An antibody Fv against a Bacteroidota DUF4286 protein

The target was a DUF4286 domain-containing protein from Bacteroidota, possibly a single domain of it: MIIYNVTIKVDWSIAEDWEKWMKEEYIPELLETGCFDKHQLVRLLQVDETEGPTYATQYYAPTLTKYDHYLQYYAPALRKKVTEKWGQKYVDFRTLMQVVE

The starting binder was this antibody Fv: VH: DVQLQESGPSLVKPSQTLSLTCSVTGDSIDTGGWSWIRKFPGNRLEYMGYVNEFGYTLYNPSLKSRISITRDTSKNQYYLDLNSVTTEDTATYYCANAVLLYWGQGTLVTVSA VL: DIVLTQSPATLSVTPGNSVSLSCRASQSISTYLHWYQQKSHESPRLLIKYASQRMSGIPSRFRGRGRGTRFRLSINSVETEDFGMYFCQQSYTDNLTFGGGTKLEIK

In silico complex, binder last:
């Protein structure tokens, strides 16, 4: 089981709209690719929130191959949607993790 | 469009290290993962392993003690090193992307004394 | 690991006839089975991904089906350009494996 994790800090100016958009539009579209079985959206506690809150969106893929399929066929378009909608009002960081238990 | 090209020696002596280069054009190698596959005489294909966009590697268990896959993003190349070769490593070696959609043309490597 | 058994090993056919190639998995692999064609002196070409999804540019005479352990590639009205090797490949686990191949040759 692979976790595709996106840690994202969003400006306070967009945070409420961004969270609604993630839940109602972006996450559903990403799950519709069929590459991930489940997700969770969490907010990081105990981080500097001066410029905005930090979230992590975690998508669970059964294998690296399913994750690589997502990268090949869907990721460019989905990532472009984030940039086009929110511009420079966010920064993100991607990590890939394996479930060990 | 993405293109892959293998290069390296066509003849390697037993016990030496087989080293191949894959040159990638049409995309940056740090946007996805990249694989090595070989085809033995008699048409048997073997997945050898890959390196992903983060530098994580996954190797075929049958090769794990002998194989190394590395990359150089500044040259847009990735590499295969296979240590301690025997004549049973004689094969055509292919580079490919992680989903095995884009393939190089293949390079025959013969292991012989 | 997951063994893919292809049959027949060689299939001789007159152009215009239809054929069916078999791939059997040693365990259920859901629909995580892909078909490749390899002609002489060429690299493998992905024909069908995920059992039945024909790749762009692949003629409609190529059709894949199957789920679980049994998969088939059908070629309706074989053309001279279709002769060569056909391989199945599974991606159900990250240790990807290939079938032994079926050689499609002119009768």
């Amino acid at each position: 089981m692979i976790i595709y994790n996106v840690t994202i800090k969003v400006d306070w100016s967009i945070a409420e709209d961004w969270e609604k958009w993630m839940k109602e539009e972006y996450i559903p579209e990403l799950l519709e690719t069929g590459c991930f079985d489940k997700h969770q959206l969490v907010r990081l506690l105990q981080v500097d929130e001066t410029e905005g809150p930090t979230y992590a969106t975690q998508y669970y893929a059964p294998t690296l191959t399913k994750y690589d399929h997502y990268l090949q066929y869907y990721a460019p378009a989905l990532r472009k949607k984030v940039t086009e909608k929110w511009g420079q009002k966010y920064v993100d960081f991607r990590t890939l993790m394996q479930v060990v238990e | 469009d993405v293109q892959l090209q293998e290069s390296g020696p066509s003849l390697v002596k037993p016990s030496q290290t087989l080293s191949l280069t894959c040159s990638v054009t049409g995309d940056s190698i740090d946007t996805g993962g990249w694989s090595w596959i070989r085809k033995f005489p008699g048409n048997r294909l073997e997945y050898m392993g890959y390196v992903n966009e983060f530098g994580y590697t996954l190797y075929n268990p049958s090769l794990k003690s002998r194989i190394s896959i590395t990359r150089d993003t500044s040259k847009n190349q990735y590499y295969l090193d296979l240590n301690s070769v025997t004549t049973e490593d004689t094969a055509t070696y292919y580079c490919a992307n992680a989903v095995l959609l884009y393939w190089g043309q293949g390079t025959l490597v013969t292991v012989s004394a | 690991d997951i063994v893919l058994t292809q049959s027949p090993a060689t299939l001789s056919v007159t152009p215009g006839n239809s054929v069916s190639l078999s791939c059997r998995a040693s365990q259920s692999i859901s629909t995580y089975l892909h078909w490749y064609q390899q002609k002489s002196h060429e690299s493998p070409r992905l024909l069908i991904k995920y059992a039945s999804q024909r790749m762009s540019g692949i003629p409609s005479r190529f059709r894949g089906r199957g789920r679980g352990t049994r998969f088939r590639l059908s070629i309706n009205s074989v053309e001279t350009e279709d002769f060569g090797m056909y391989f199945c490949q599974q991606s159900y686990t990250d240790n990807l494996t290939f079938g032994g191949g079926t050689k499609l040759e002119i009768k």

HC and LC mark the binder's heavy and light chains, each numbered sequentially; residues without a chain label are the target's. All structures and outcomes here were computed, and none was measured.

The site comprised a helical stretch from L64 to Y73, the loop residue T63, and strand residues R94 to L96. HC CDR-H2 met L64, Y67, D68 and the strand, while CDR-H3 lay along D68, H69, Q72 and Y73. The LC loops reached T63 through K66, and H69. Each round began from the best design so far, the parent.

We began with Y to K at position 102 of HC, which sharply reduced predicted engagement. The tyrosine, in CDR-H3, had only grazed Q72, and the lysine made no lasting contact. So small a change in contacts did not explain the loss.

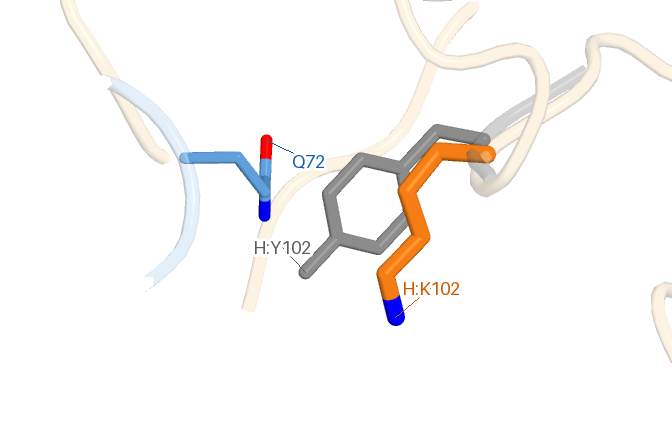
HC Y to K at position 102 beside Q72, with the old side chain gray, the new one orange and target residues blue. The close-ups each come from a single predicted structure, whose polar contacts are dashed; the text counts only contacts that most of the models share.

Round two combined G to L at position 32 with E to D at position 53, both in HC, and yielded a tighter predicted binder. In CDR-H1, leucine packed against L71, which glycine had hardly reached. In CDR-H2, aspartate kept the hydrogen bond and packing with Y67, added L71, and avoided glutamate's close approach to the like-charged D68. Neighbouring HC F54 gained Y67 and T95. Credit could not be divided, and both replacements entered the parent.

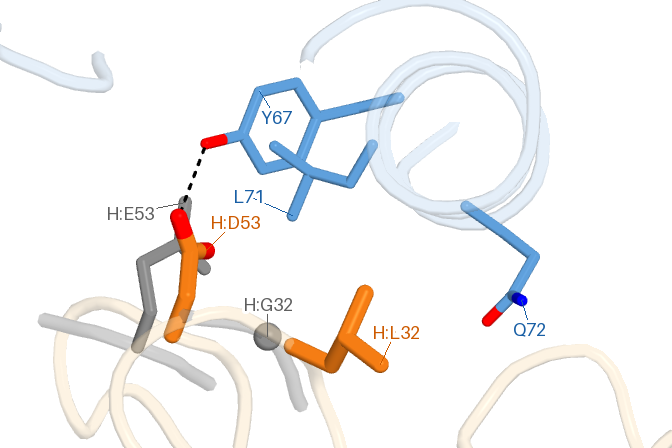
HC G to L at position 32 and E to D at position 53, with Y67, L71 and Q72.

Next, D to F at position 53 and N to G at position 97, both in HC, were very harmful to predicted binding. The old side chains had hydrogen-bonded to Y67 and Q72 respectively, which neither new one could do. The complex could not be modelled reliably, so the cause remained open.

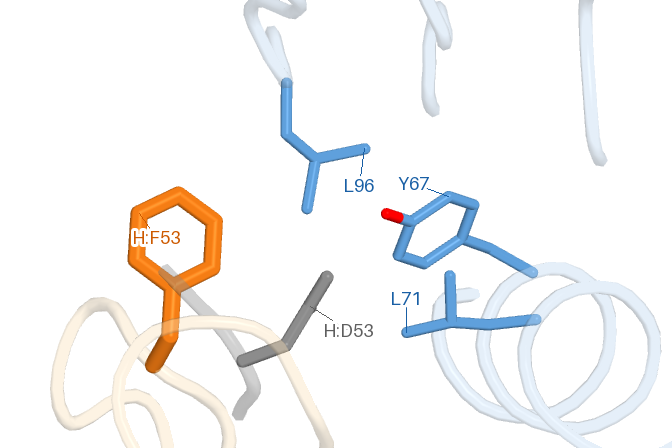
HC D to F at position 53, with Y67, L71 and L96.

With Y to D at position 32 of LC, the model indicated a better binder. This CDR-L1 tyrosine had rested against K66, whereas aspartate formed a salt bridge with it. The charge pairing apparently outweighed the loss of packing from HC Y50 to L64 and LC S91 to T65. This became the parent.

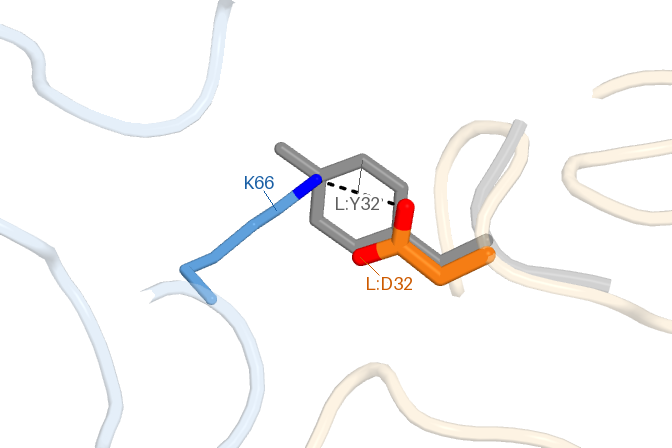
LC Y to D at position 32, with K66.

The variant with L to W at position 32 of HC was predicted to bind no differently. Tryptophan retained L71 and also reached Q72, so there was evidently room for a large ring, but no reward. Leucine stayed.

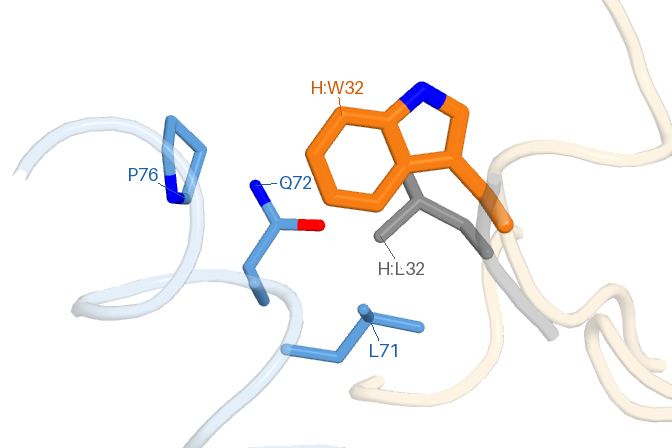
HC L to W at position 32, with L71, Q72 and P76.

After D to E at position 32 of LC, modelled recognition continued essentially unaltered. The longer acid also bridged to K66, suggesting that charge mattered more than reach against this flexible lysine. The parent kept aspartate.

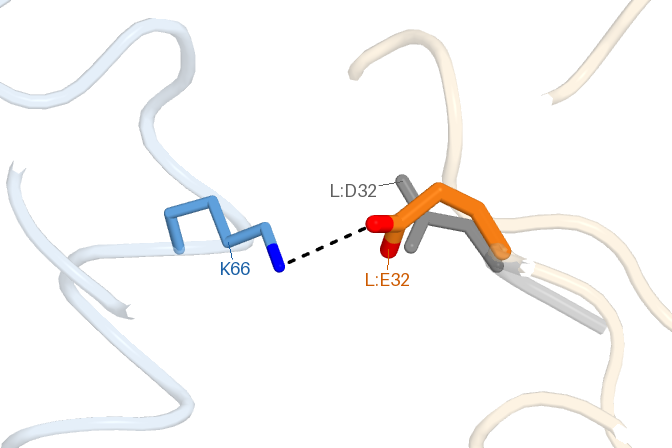
LC D to E at position 32, with K66.

Round seven paired T to W at position 31 with D to K at position 53, both in HC, and computed engagement fell steeply. Tryptophan packed on L71, which threonine had only brushed, but lysine gave up aspartate's contacts with Y67 and L71. HC Y50 lost D68 and HC F54 lost Y67, although HC L32 gained D68. Either replacement could have unsettled CDR-H2.

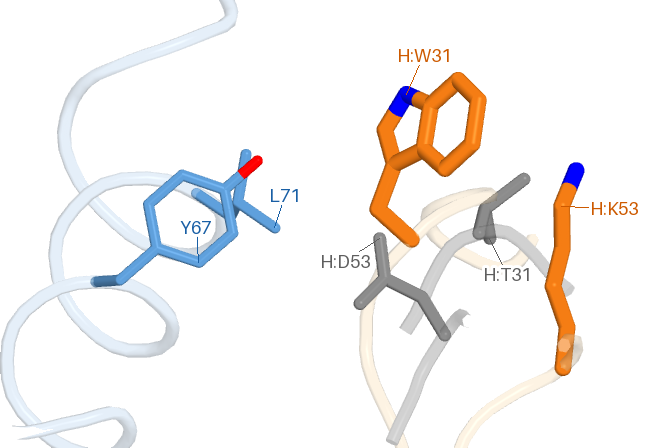
HC T to W at position 31 and D to K at position 53, with Y67 and L71, the old binder laid onto the new pose.

Combining D to E at position 53 of HC with M to L at position 55 of LC gave a looser predicted binder. Glutamate held Y67 and L71 but again came near D68, and HC F54 lost Y67 and T95. In CDR-L2, leucine scarcely reached Y73, where methionine had packed. LC S91 regained T65. Charge repulsion and the thinner packing were both plausible causes.

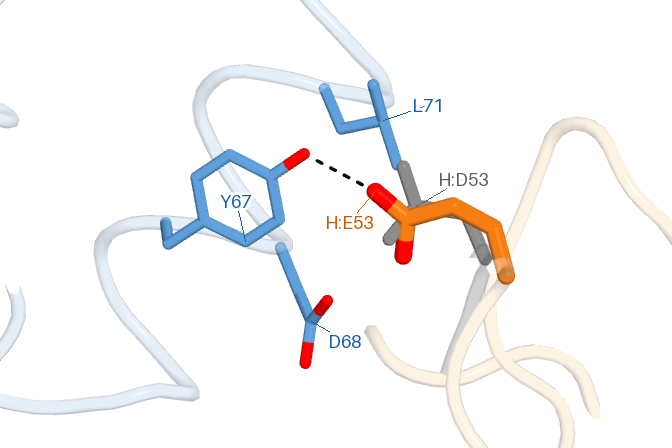
HC D to E at position 53, with Y67, D68 and L71.

Replacing F with P at position 54 of HC harmed predicted binding. The ring had spanned helix and strand, touching Y67, R94, T95 and L96; proline held none of them. HC D53 also lost Y67, and HC Y50 its packing on D68, so proline may have distorted the loop as well.

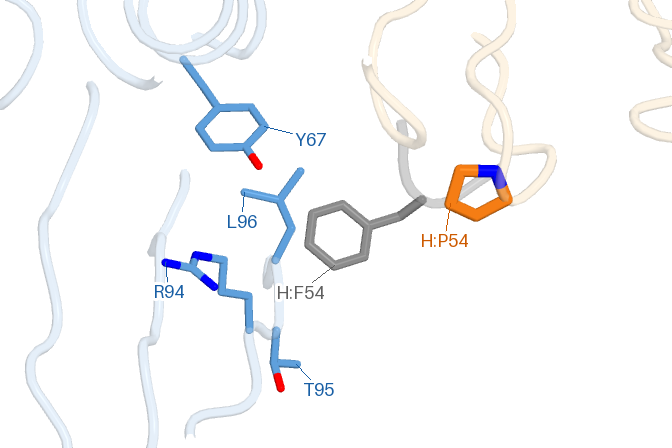
HC F to P at position 54, with Y67, R94, T95 and L96.

In round ten, L to S at position 101 of HC was probably neutral, according to the model. Leucine had packed on Y73, while serine only skimmed Q72 and Y73. That CDR-H3 contact seemed dispensable, perhaps because other residues also covered Y73.

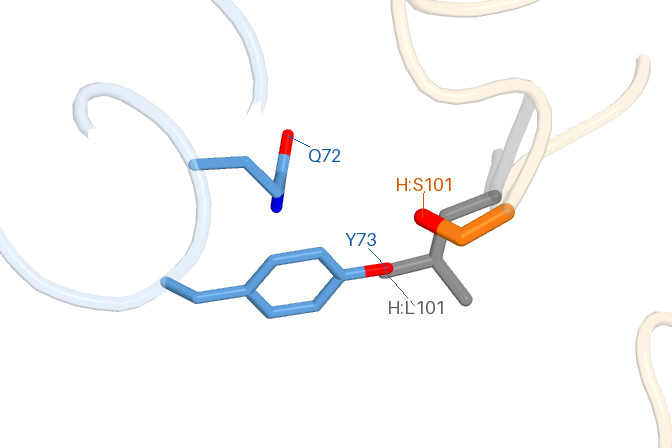
HC L to S at position 101, with Q72 and Y73.

The variant with L to N at position 32 of HC was expected to bind about as well as the parent. Asparagine traded firm packing on L71 for glancing contact with L71 and Q72, suggesting that a hydrophobic side chain was optional here.

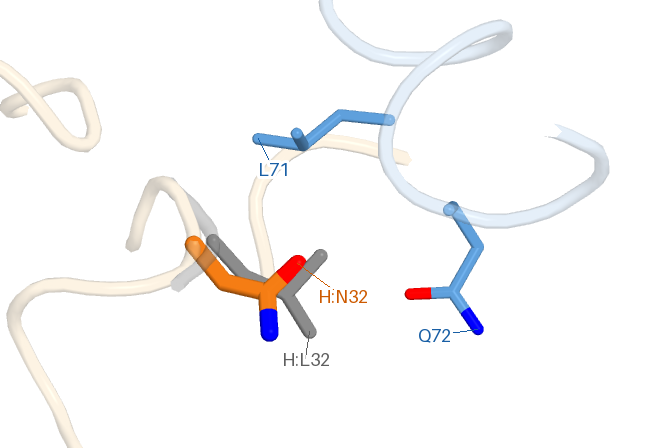
HC L to N at position 32, with L71 and Q72.

With D to T at position 30 and L to V at position 101, both in HC, predicted recognition held steady. Neither residue at HC 30 engaged the target consistently. Valine barely reached Y73, and HC V99 lost that tyrosine too, without evident cost.

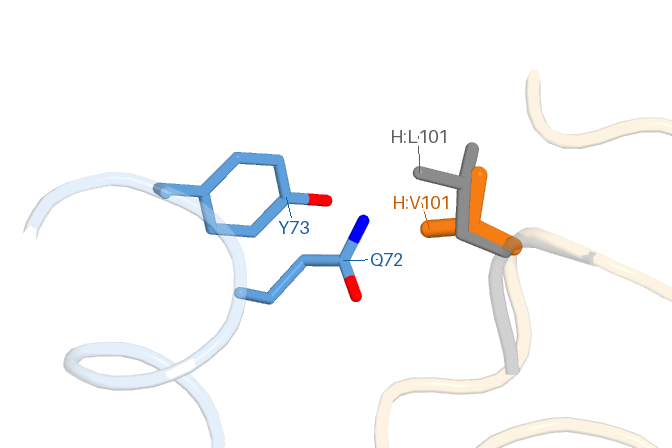
HC L to V at position 101, with Q72 and Y73.

Changing Y to H at position 102 of HC left computed engagement comparable to the parent's. Histidine grazed Q72 as tyrosine had. Set beside lysine, this hinted that the position preferred a ring or disliked a positive charge, for reasons the contacts did not reveal.

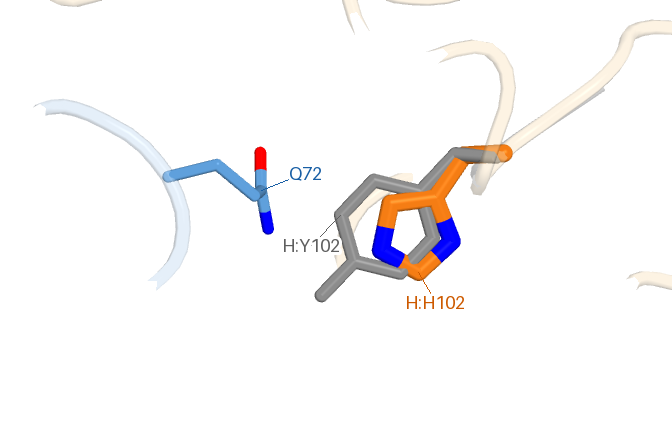
HC Y to H at position 102, with Q72.

Together, T to N at position 31 and L to A at position 101, both in HC, yielded an equivalent predicted binder. Asparagine, like threonine, just brushed L71. Alanine surrendered most of the contact with Y73, again suggesting that bulk at HC 101 contributed little.

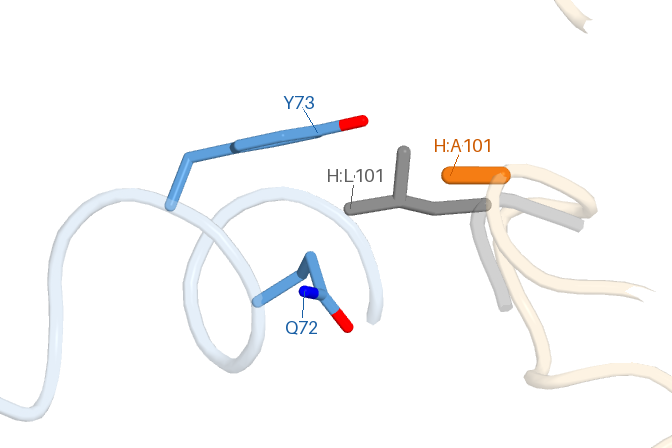
HC L to A at position 101, with Q72 and Y73.

Then V to I at position 99 of HC proved detrimental in the prediction. Both side chains packed on D68, H69, Q72 and Y73, but the surroundings changed. LC D32 lost its salt bridge to K66, LC D94 a hydrogen bond to T65, and LC K49 its packing on Y73, while HC D53 neared D68. New packing on L64 and K66 did not compensate. One extra carbon in this central position may have shifted the whole Fv.

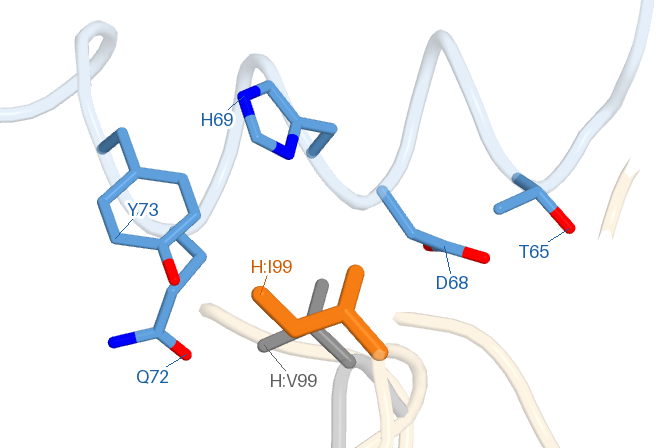
HC V to I at position 99, with T65, D68, H69, Q72 and Y73.

The replacement of N by D at position 97 of HC was modelled as roughly neutral. Asparagine's hydrogen bond to Q72 gave way to a faint contact, so that bond appeared to contribute little.

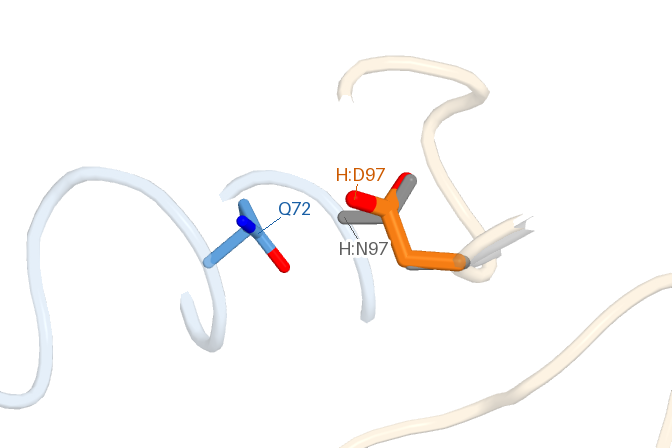
HC N to D at position 97, with Q72.

The variant with T to V at position 31 and L to S at position 32, both in HC, was predicted to bind much as the parent did. Valine stayed at the fringe of L71, and serine abandoned leucine's packing there. This tolerance pointed toward HC D53 as the source of round two's gain, although it was never tested alone.

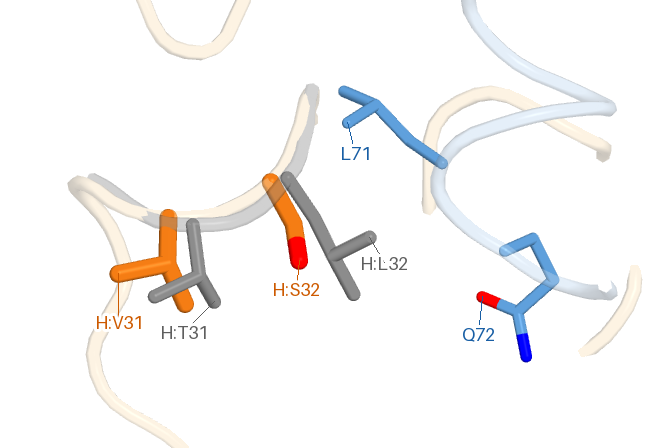
HC T to V at position 31 and L to S at position 32, with L71 and Q72.

The best design was therefore the parent from round four, carrying G to L at position 32 and E to D at position 53 in HC, and Y to D at position 32 in LC. Its interface was modelled confidently, and it was predicted to bind far better than the start: VH: DVQLQESGPSLVKPSQTLSLTCSVTGDSIDTLGWSWIRKFPGNRLEYMGYVNDFGYTLYNPSLKSRISITRDTSKNQYYLDLNSVTTEDTATYYCANAVLLYWGQGTLVTVSA VL: DIVLTQSPATLSVTPGNSVSLSCRASQSISTDLHWYQQKSHESPRLLIKYASQRMSGIPSRFRGRGRGTRFRLSINSVETEDFGMYFCQQSYTDNLTFGGGTKLEIK

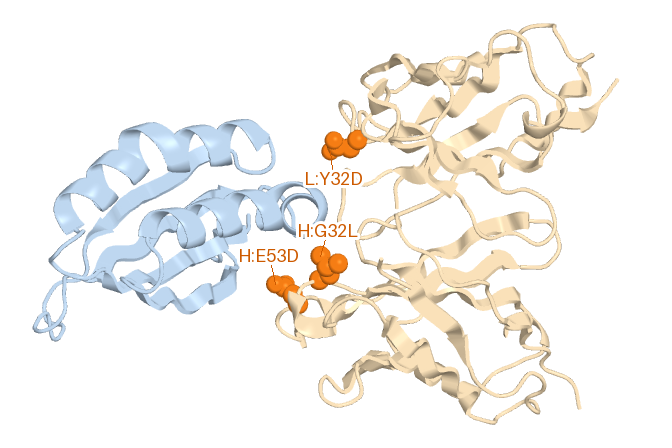
The final complex, with the target pale blue, the binder pale orange and the side chains that differ from the start as orange spheres.

What did this target want? The predictions favored an acid, D or E, at LC 32 facing K66; phenylalanine at HC 54 spanning Y67 and the strand; and a compact valine at HC 99 against the helix. They also favored aspartate at HC 53, bonding to Y67 while clear of D68, though that position only ever changed alongside another. Hydrogen bonds from HC Y50 to D68, LC Y50 to H69 and LC D94 to L64 and T65 completed the modelled interface, but those residues were never replaced.

HC 32 and 101 tolerated varied side chains, and HC 30, 31 and 97 accepted modest changes. The predictions argued against proline at HC 54, isoleucine at HC 99 and lysine at HC 102, and, less certainly, against phenylalanine, lysine or glutamate at HC 53.